Q: The target is dynein heavy chain 6, axonemal, from Mizuhopecten yessoensis, possibly a single domain of it: MDKVKKSDLVELKALNAPPQDVKEILAATMTLLGKENARDYRTAKRELGSSTFLKTLSTFDVDSVSVEAAKKANEYIQGITVESVRKVSGASVSMFCWVQDVISQTEQIVIDFRAT

The starting binder is a nanobody, numbered sequentially along its chain: QVQLQESGGGLVQAGGSLRLSCTVSGRTSDYYAFGWFRQAAGKGREFVAAMTLLLGRTYHTDSVKGRFTISKDSAKNTMYLQMNSLKPEDTAVYYCAHGRAINPGLTLETVDNWGQGTQVTVSS

Structure prediction before any mutation:
């Protein structure tokens, strides 16, 4: 999994009117981070501007994600692929991969708990 | 008890497509997954693809990524495997499977229920 880099954030912050797939990826990211108003692009733009955002992603505690948040984030990215994201925003690919990894890990934690 | 029945197998030329269907009956739970395995003559049964019931996430073995797509129609209780760009090495008996979900999908050890199998033959 490619990590989100500073150059990715610079490019994402420069988007004035992000494509719909990028908005959905950002909404999924904000949802997994537990931010209020996750679908409002202004929420994502504020967080992308934070000097600690990369550290937040890299040290993120997947155990903090509820199954409800994972379901919602998964719905936002439904139908989106790495190929489709790359066509519209190469910088969003690493964030999309981060989102997918968090969702998959959350699902596995819940499944392992319920299998007992 | 979950029961599975495959259909849609057959003979197809290399480069062609088939869609396998698996109808599902019986009770399941959201910590399970549905999937497809295949077994070529003289070989072991191998994982092809799976879909989890909790979030609907899909997993495919590397050799079929980009060519095969697992999907589900919940209204018809039917799971599908769309197989495109078929190659002779895809020739096998394909089995529908149901078992405990494990990242990345299913293993032979976690499958509880199998279908009867459907033959797919890809001619050169």
């Amino acid at each position: 999994m490619d990590k989100v880099k500073k150059s990715d954030l610079v490019e994402l912050k420069a988007l004035n009117a992000p494509p719909q797939d990028v908005k959905e990826i950002l909404a999924a990211t904000m949802t997994l981070l537990g931010k209020e108003n996750a679908r409002d692009y202004r929420t994502a733009k504020r967080e992308l501007g934070s000097s600690t955002f990369l550290k937040t992603l890299s040290t993120f505690d997947v155990d903090s994600v509820s199954v409800e948040a994972a379901k919602k984030a998964n719905e936002y990215i439904q139908g989106i692929t790495v190929e489709s994201v790359r066509k519209v925003s190469g910088a969003s690919v690493s964030m999309f991969c981060w989102v997918q990894d968090v969702i998959s890990q959350t699902e596995q934690i819940v499944i392992d708990f319920r299998a007992t | 008890q979950v029961q599975l029945q495959e259909s849609g197998g057959g003979l197809v030329q290399a480069g062609g497509s088939l869609r396998l269907s698996c109808t599902v009956s019986g009770r399941t739970s959201d910590y399970y997954a549905f999937g497809w395995f295949r077994q070529a003559a003289g070989k072991g049964r191998e994982f092809v693809a799976a879909m989890t019931l909790l979030l609907g996430r899909t997993y495919h073995t590397d050799s079929v990524k980009g060519r095969f797509t697992i999907s589900k129609d919940s209204a018809k209780n039917t799971m599908y495997l769309q197989m495109n760009s078929l190659k002779p090495e895809d020739t096998a008996v394909y089995y529908c499977a149901h078992g405990r979900a494990i990242n990345p999908g299913l293993t032979l050890e976690t499958v509880d229920n199998w279908g009867q199998g459907t033959q797919v033959t890809v001619s050169s």

Where do they meet?

A: On a mostly helical surface of the target, with residues between Val67 and Ala115. The nanobody contacts it through all three binding loops, CDR1, CDR2 and CDR3. All structures and changes in binding here are computed, not measured.

Q: Where does R57Q land relative to the starting design?

A: Far below it in predicted binding. The binder's Arg57, in CDR2, hydrogen-bonds to the target's Asn74 and Ser104 and rests against its Ile103. Glutamine is shorter and uncharged, and may not bridge these residues. No reliable bound structure emerges, so the start remains the working design.

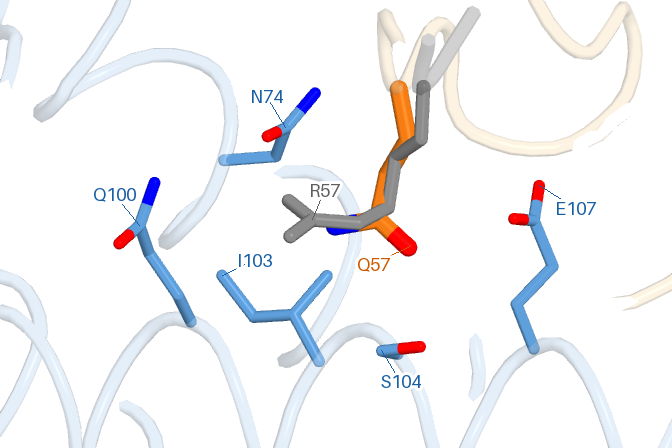
R57Q is shown with the old side chain in gray, the new in orange, and target residues including Asn74, Ile103 and Ser104 in blue. These views use one predicted model apiece and draw its polar contacts as dashes; only those that persist from model to model count as bonds in the text.

Q: Imagine a candidate that differs only by T52A. How would its affinity compare?

A: Predicted affinity is much lower. The binder's Thr52, in CDR2, sits against the target's Glu107 and hydrogen-bonds to it. Alanine lacks the hydroxyl, a likely cause, though this candidate's placement is too uncertain to inspect. Thr52 stays.

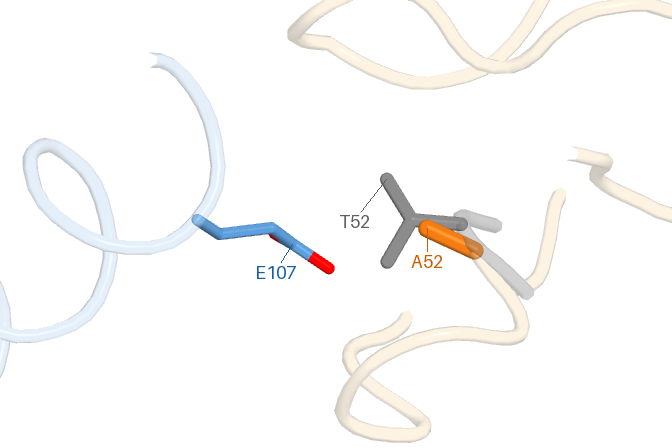
T52A is shown with the target's Glu107.

Q: Consider L55F. Does it raise, lower or preserve binding?

A: It is predicted to raise it. The binder's Leu55, in CDR2, touches the target's Lys71 and Glu107 and makes backbone hydrogen bonds with Asn74 and Glu107. Phenylalanine keeps all this and reaches the target's Val67, Ala70 and Ile103, plausibly covering more nonpolar surface. L55F enters the working design.

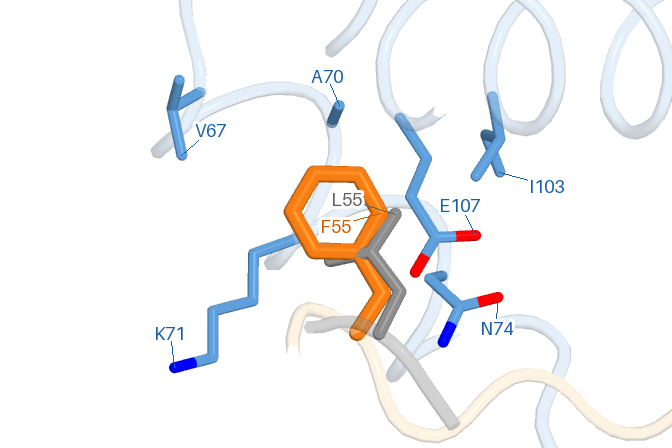
L55F is shown with target residues including Val67, Ala70, Lys71 and Ile103.

Q: Does R57L disrupt association with the target?

A: No, predicted association is about unchanged. Leucine gives up arginine's hydrogen bonds but lies against the target's Ile103, Ser104 and Glu107, so packing may compensate. Elsewhere, the binder's Tyr31 loses touch with the target's Ala115, as does the binder's Ala101 with Ile111. The working design keeps arginine.

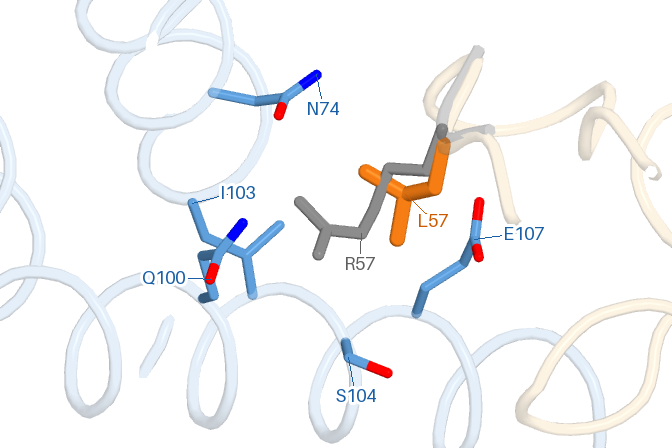
R57L is shown with target residues including Asn74, Ile103, Ser104 and Glu107.

Q: Where does Y59H land relative to the working design?

A: Below it, in the predictions. The binder's Tyr59, in CDR2, only grazes the target's Ser104 and Glu107, and histidine makes no lasting contact. The binder's Tyr31 and Arg100 also lose the target's Ala115. Tyrosine stays, though its faint contacts hardly explain the drop.

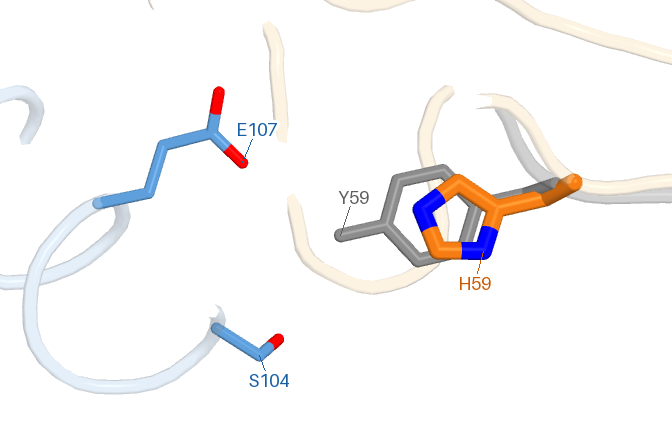
Y59H is shown with the target's Ser104 and Glu107.

Q: How would affinity compare with Y59L as the only difference?

A: It is expected to be much lower. Leucine has no stable hold on the target. The binder's Arg57 gains packing with the target's Ser104 and Glu107 but loses its hydrogen bond to Asn74, and the binder's Asp30 loses its salt bridge to Arg114. Tyrosine may help position other residues, and it is retained.

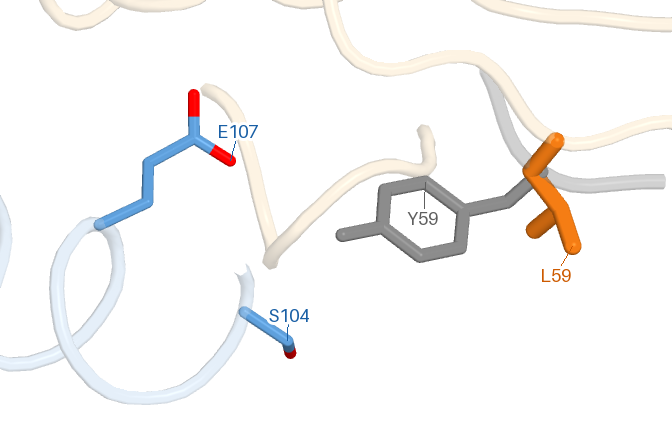
Y59L is shown with the target's Ser104 and Glu107.

Q: Consider Y59R. What happens to binding?

A: Predicted binding falls sharply, and the complex cannot be modelled with confidence. A positive charge near the target's Glu107 might seem attractive, but flexible arginine, like histidine and leucine, may fail to give the support that tyrosine's ring does. Tyr59 remains.

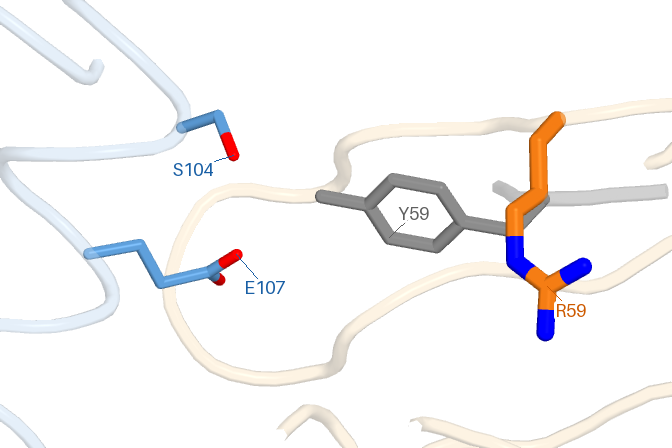
Y59R is shown with the target's Ser104 and Glu107.

Q: Does A101F disrupt association?

A: No, it is predicted to promote it. The binder's Ala101, in CDR3, touches the target's Ile111. Phenylalanine keeps that contact and adds a backbone hydrogen bond with Gln108, although the binder's Asn103 stops packing against that glutamine. The larger nonpolar side chain may seat the loop better. A101F joins L55F in the working design.

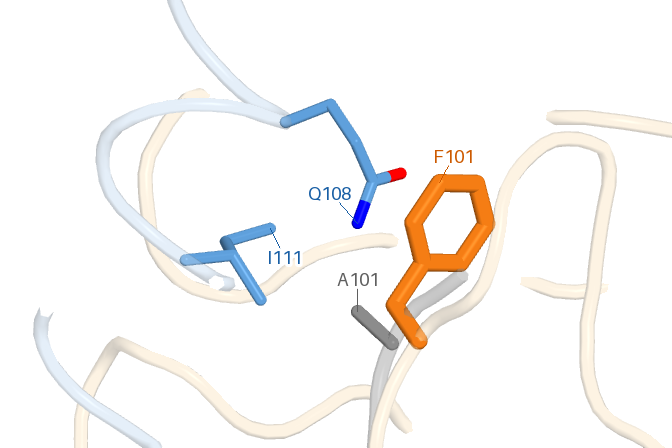
A101F is shown with the target's Gln108 and Ile111.

Q: Where does the reversal F55L land?

A: About on par in predicted binding. Leucine gives up the target's Val67, Ala70 and Ile103 while keeping the contacts with Lys71, Asn74 and Glu107. The ring's advantage thus seems to depend on context, and with Phe101 present it may matter less. The working design keeps Phe55.

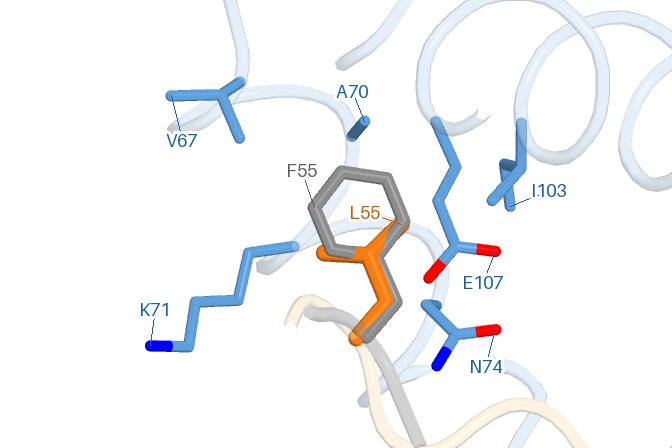
F55L is shown with target residues including Val67, Ala70, Lys71 and Ile103.

Q: Imagine the working design with R57H. How would its affinity compare?

A: Computed affinity is far lower. The binder's Arg57 now hydrogen-bonds to the target's Asn74, Gln100 and Ser104 and lies against Asn74, Ile103 and Glu107. A short, mostly neutral histidine probably cannot span that network, and no trustworthy bound arrangement is found. Arginine stays.

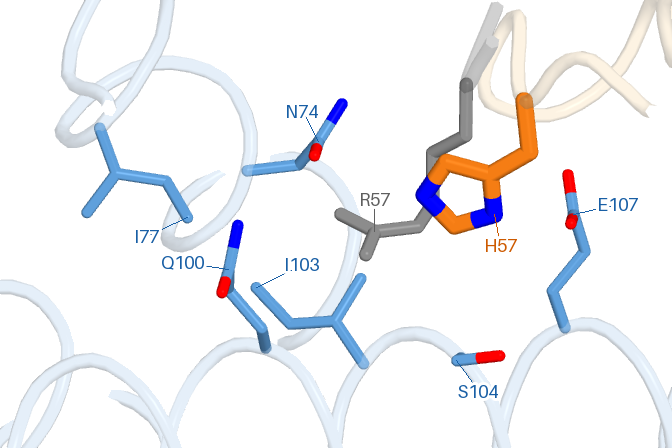
R57H is shown with target residues including Asn74, Gln100 and Ser104.

Q: Does R57I raise, lower or preserve binding?

A: It lowers predicted binding greatly. Isoleucine touches the target's Ile103 and Glu107 but loses arginine's hydrogen bonds, and a new one from the binder's Tyr59 to Ser104 evidently does not compensate. Branching near the backbone may fit worse than leucine's shape, although leucine was assessed before A101F. The substitution is dropped.

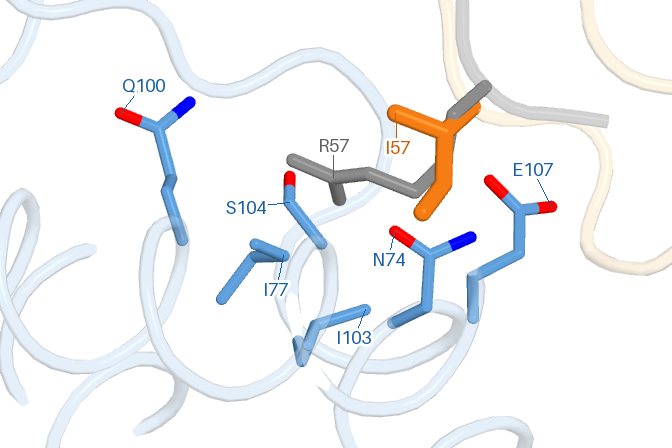
R57I is shown with target residues including Ile103, Ser104 and Glu107.

Q: Does R57K disrupt association?

A: Yes, severely, according to the prediction, which offers no dependable placement. Lysine keeps the positive charge but lacks arginine's broad, flat hydrogen-bonding tip, which suggests that charge alone is insufficient. Arg57 is kept.

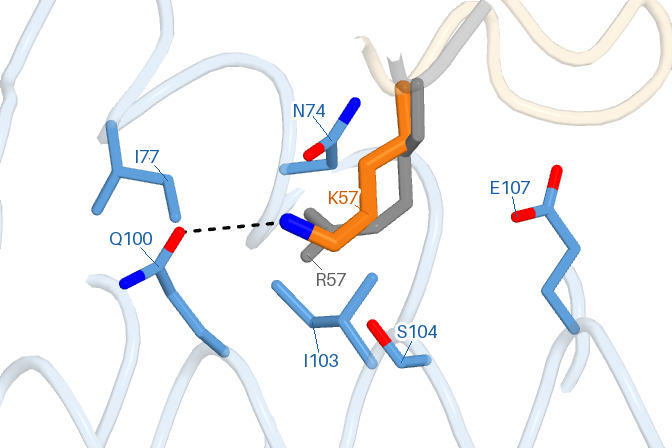
R57K is shown with target residues including Asn74, Gln100 and Ser104.

Q: Where does D30N land against the working design?

A: Far below it in modelled binding. The binder's Asp30, in CDR1, forms a salt bridge with the target's Arg114. Asparagine, similar in shape but neutral, holds no consistent contact. The binder shifts: its Arg57 loses packing with the target's Asn74 and a hydrogen bond to Gln100, and its Arg100 leaves Ala115. The charge pair appears to anchor the binder, and Asp30 stays.

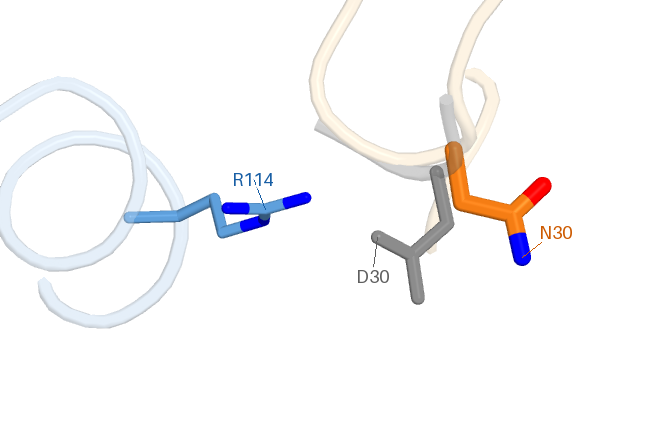
D30N is shown with the target's Arg114.

Q: How would affinity compare for a candidate with N103L?

A: Predicted affinity is higher. The binder's Asn103, in CDR3, makes a backbone hydrogen bond with the target's Gln108. Leucine preserves it and also nestles against Ser104 and Gln108, probably a closer fit, since even polar residues offer carbon surfaces. The binder's Tyr59 gains a hydrogen bond to the target's Ser104, while its Arg100 loses contact with Ala115. N103L is carried forward.

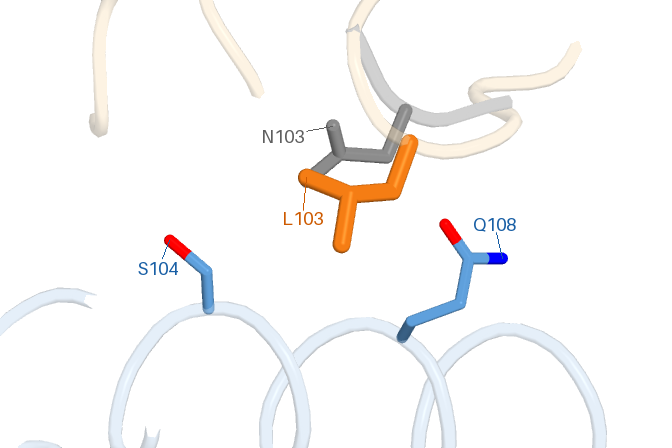
N103L is shown with the target's Ser104 and Gln108.

Q: Consider I102H. What does it do to binding?

A: It roughly preserves predicted binding. At this CDR3 position, isoleucine and histidine both merely brush the target's Gln108, so there seems little to gain or lose. The working design keeps Ile102.

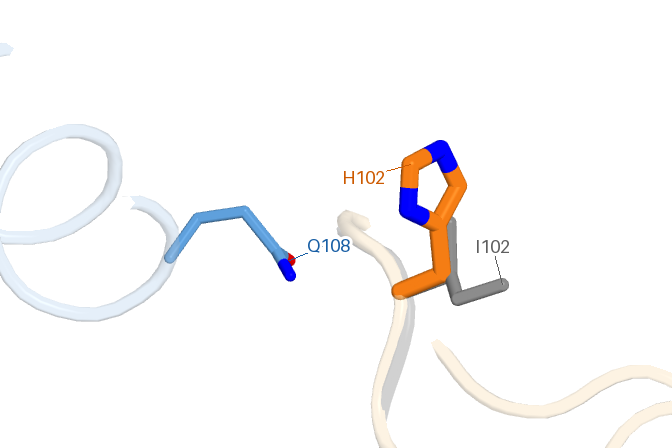
I102H is shown with the target's Gln108.

Q: Does Y31D disrupt association?

A: No, computed association is essentially unaffected. The binder's Tyr31, in CDR1, rests against the target's Ile111 and Arg114, and aspartate does the same, without forming a salt bridge. The ring appears dispensable, but with no gain, Tyr31 stays.

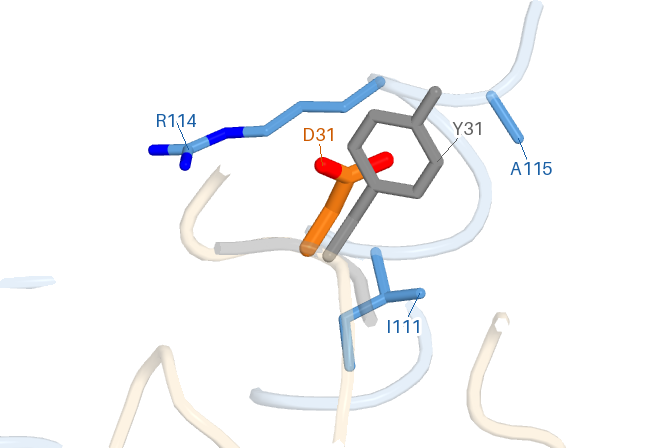
Y31D is shown with the target's Ile111, Arg114 and Ala115.

Q: Which design comes out best overall?

A: L55F/A101F/N103L, which has a confidently modelled interface and is predicted to bind far better than the start. Its sequence is: QVQLQESGGGLVQAGGSLRLSCTVSGRTSDYYAFGWFRQAAGKGREFVAAMTLLFGRTYHTDSVKGRFTISKDSAKNTMYLQMNSLKPEDTAVYYCAHGRFILPGLTLETVDNWGQGTQVTVSS

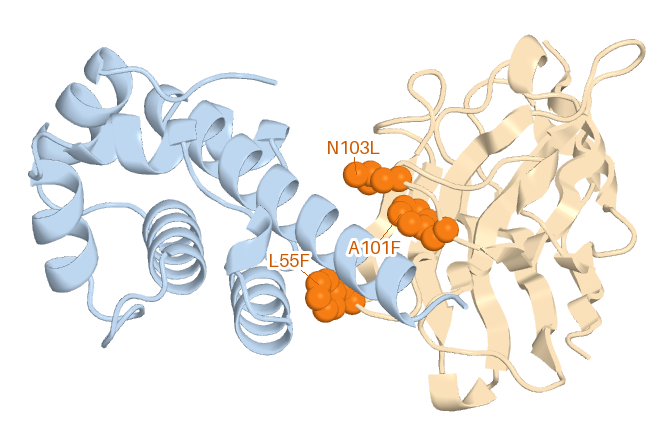
The final complex is shown with the target in pale blue, the binder in pale orange and the substituted side chains as orange spheres.

Q: What does this target want from a binder?

A: The predictions favor polar anchors with nonpolar packing around them. The anchors are a negative charge at binder position 30 facing the target's Arg114, threonine's hydroxyl at 52 for Glu107, and arginine at 57 for Asn74, Gln100 and Ser104. Tyrosine is preferred at 59, beside the target's Ser104.

For packing, they favor phenylalanine at binder position 101 against the target's Ile111, and leucine at 103 against Ser104 and Gln108. Phenylalanine at 55 covers the target's Val67, Ala70 and Ile103, though leucine does about as well once Phe101 is present. The binder's Leu54 touches the target's Glu107 and Val110 but was not varied, and binder positions 31 and 102 each tolerate the one alternative tried.

The predictions argue against neutralizing the binder's Asp30, removing the hydroxyl of Thr52, or replacing Tyr59 with histidine, leucine or arginine. At 57, glutamine, histidine, isoleucine and lysine are all strongly disfavored, and only leucine, in an earlier design, roughly matches arginine.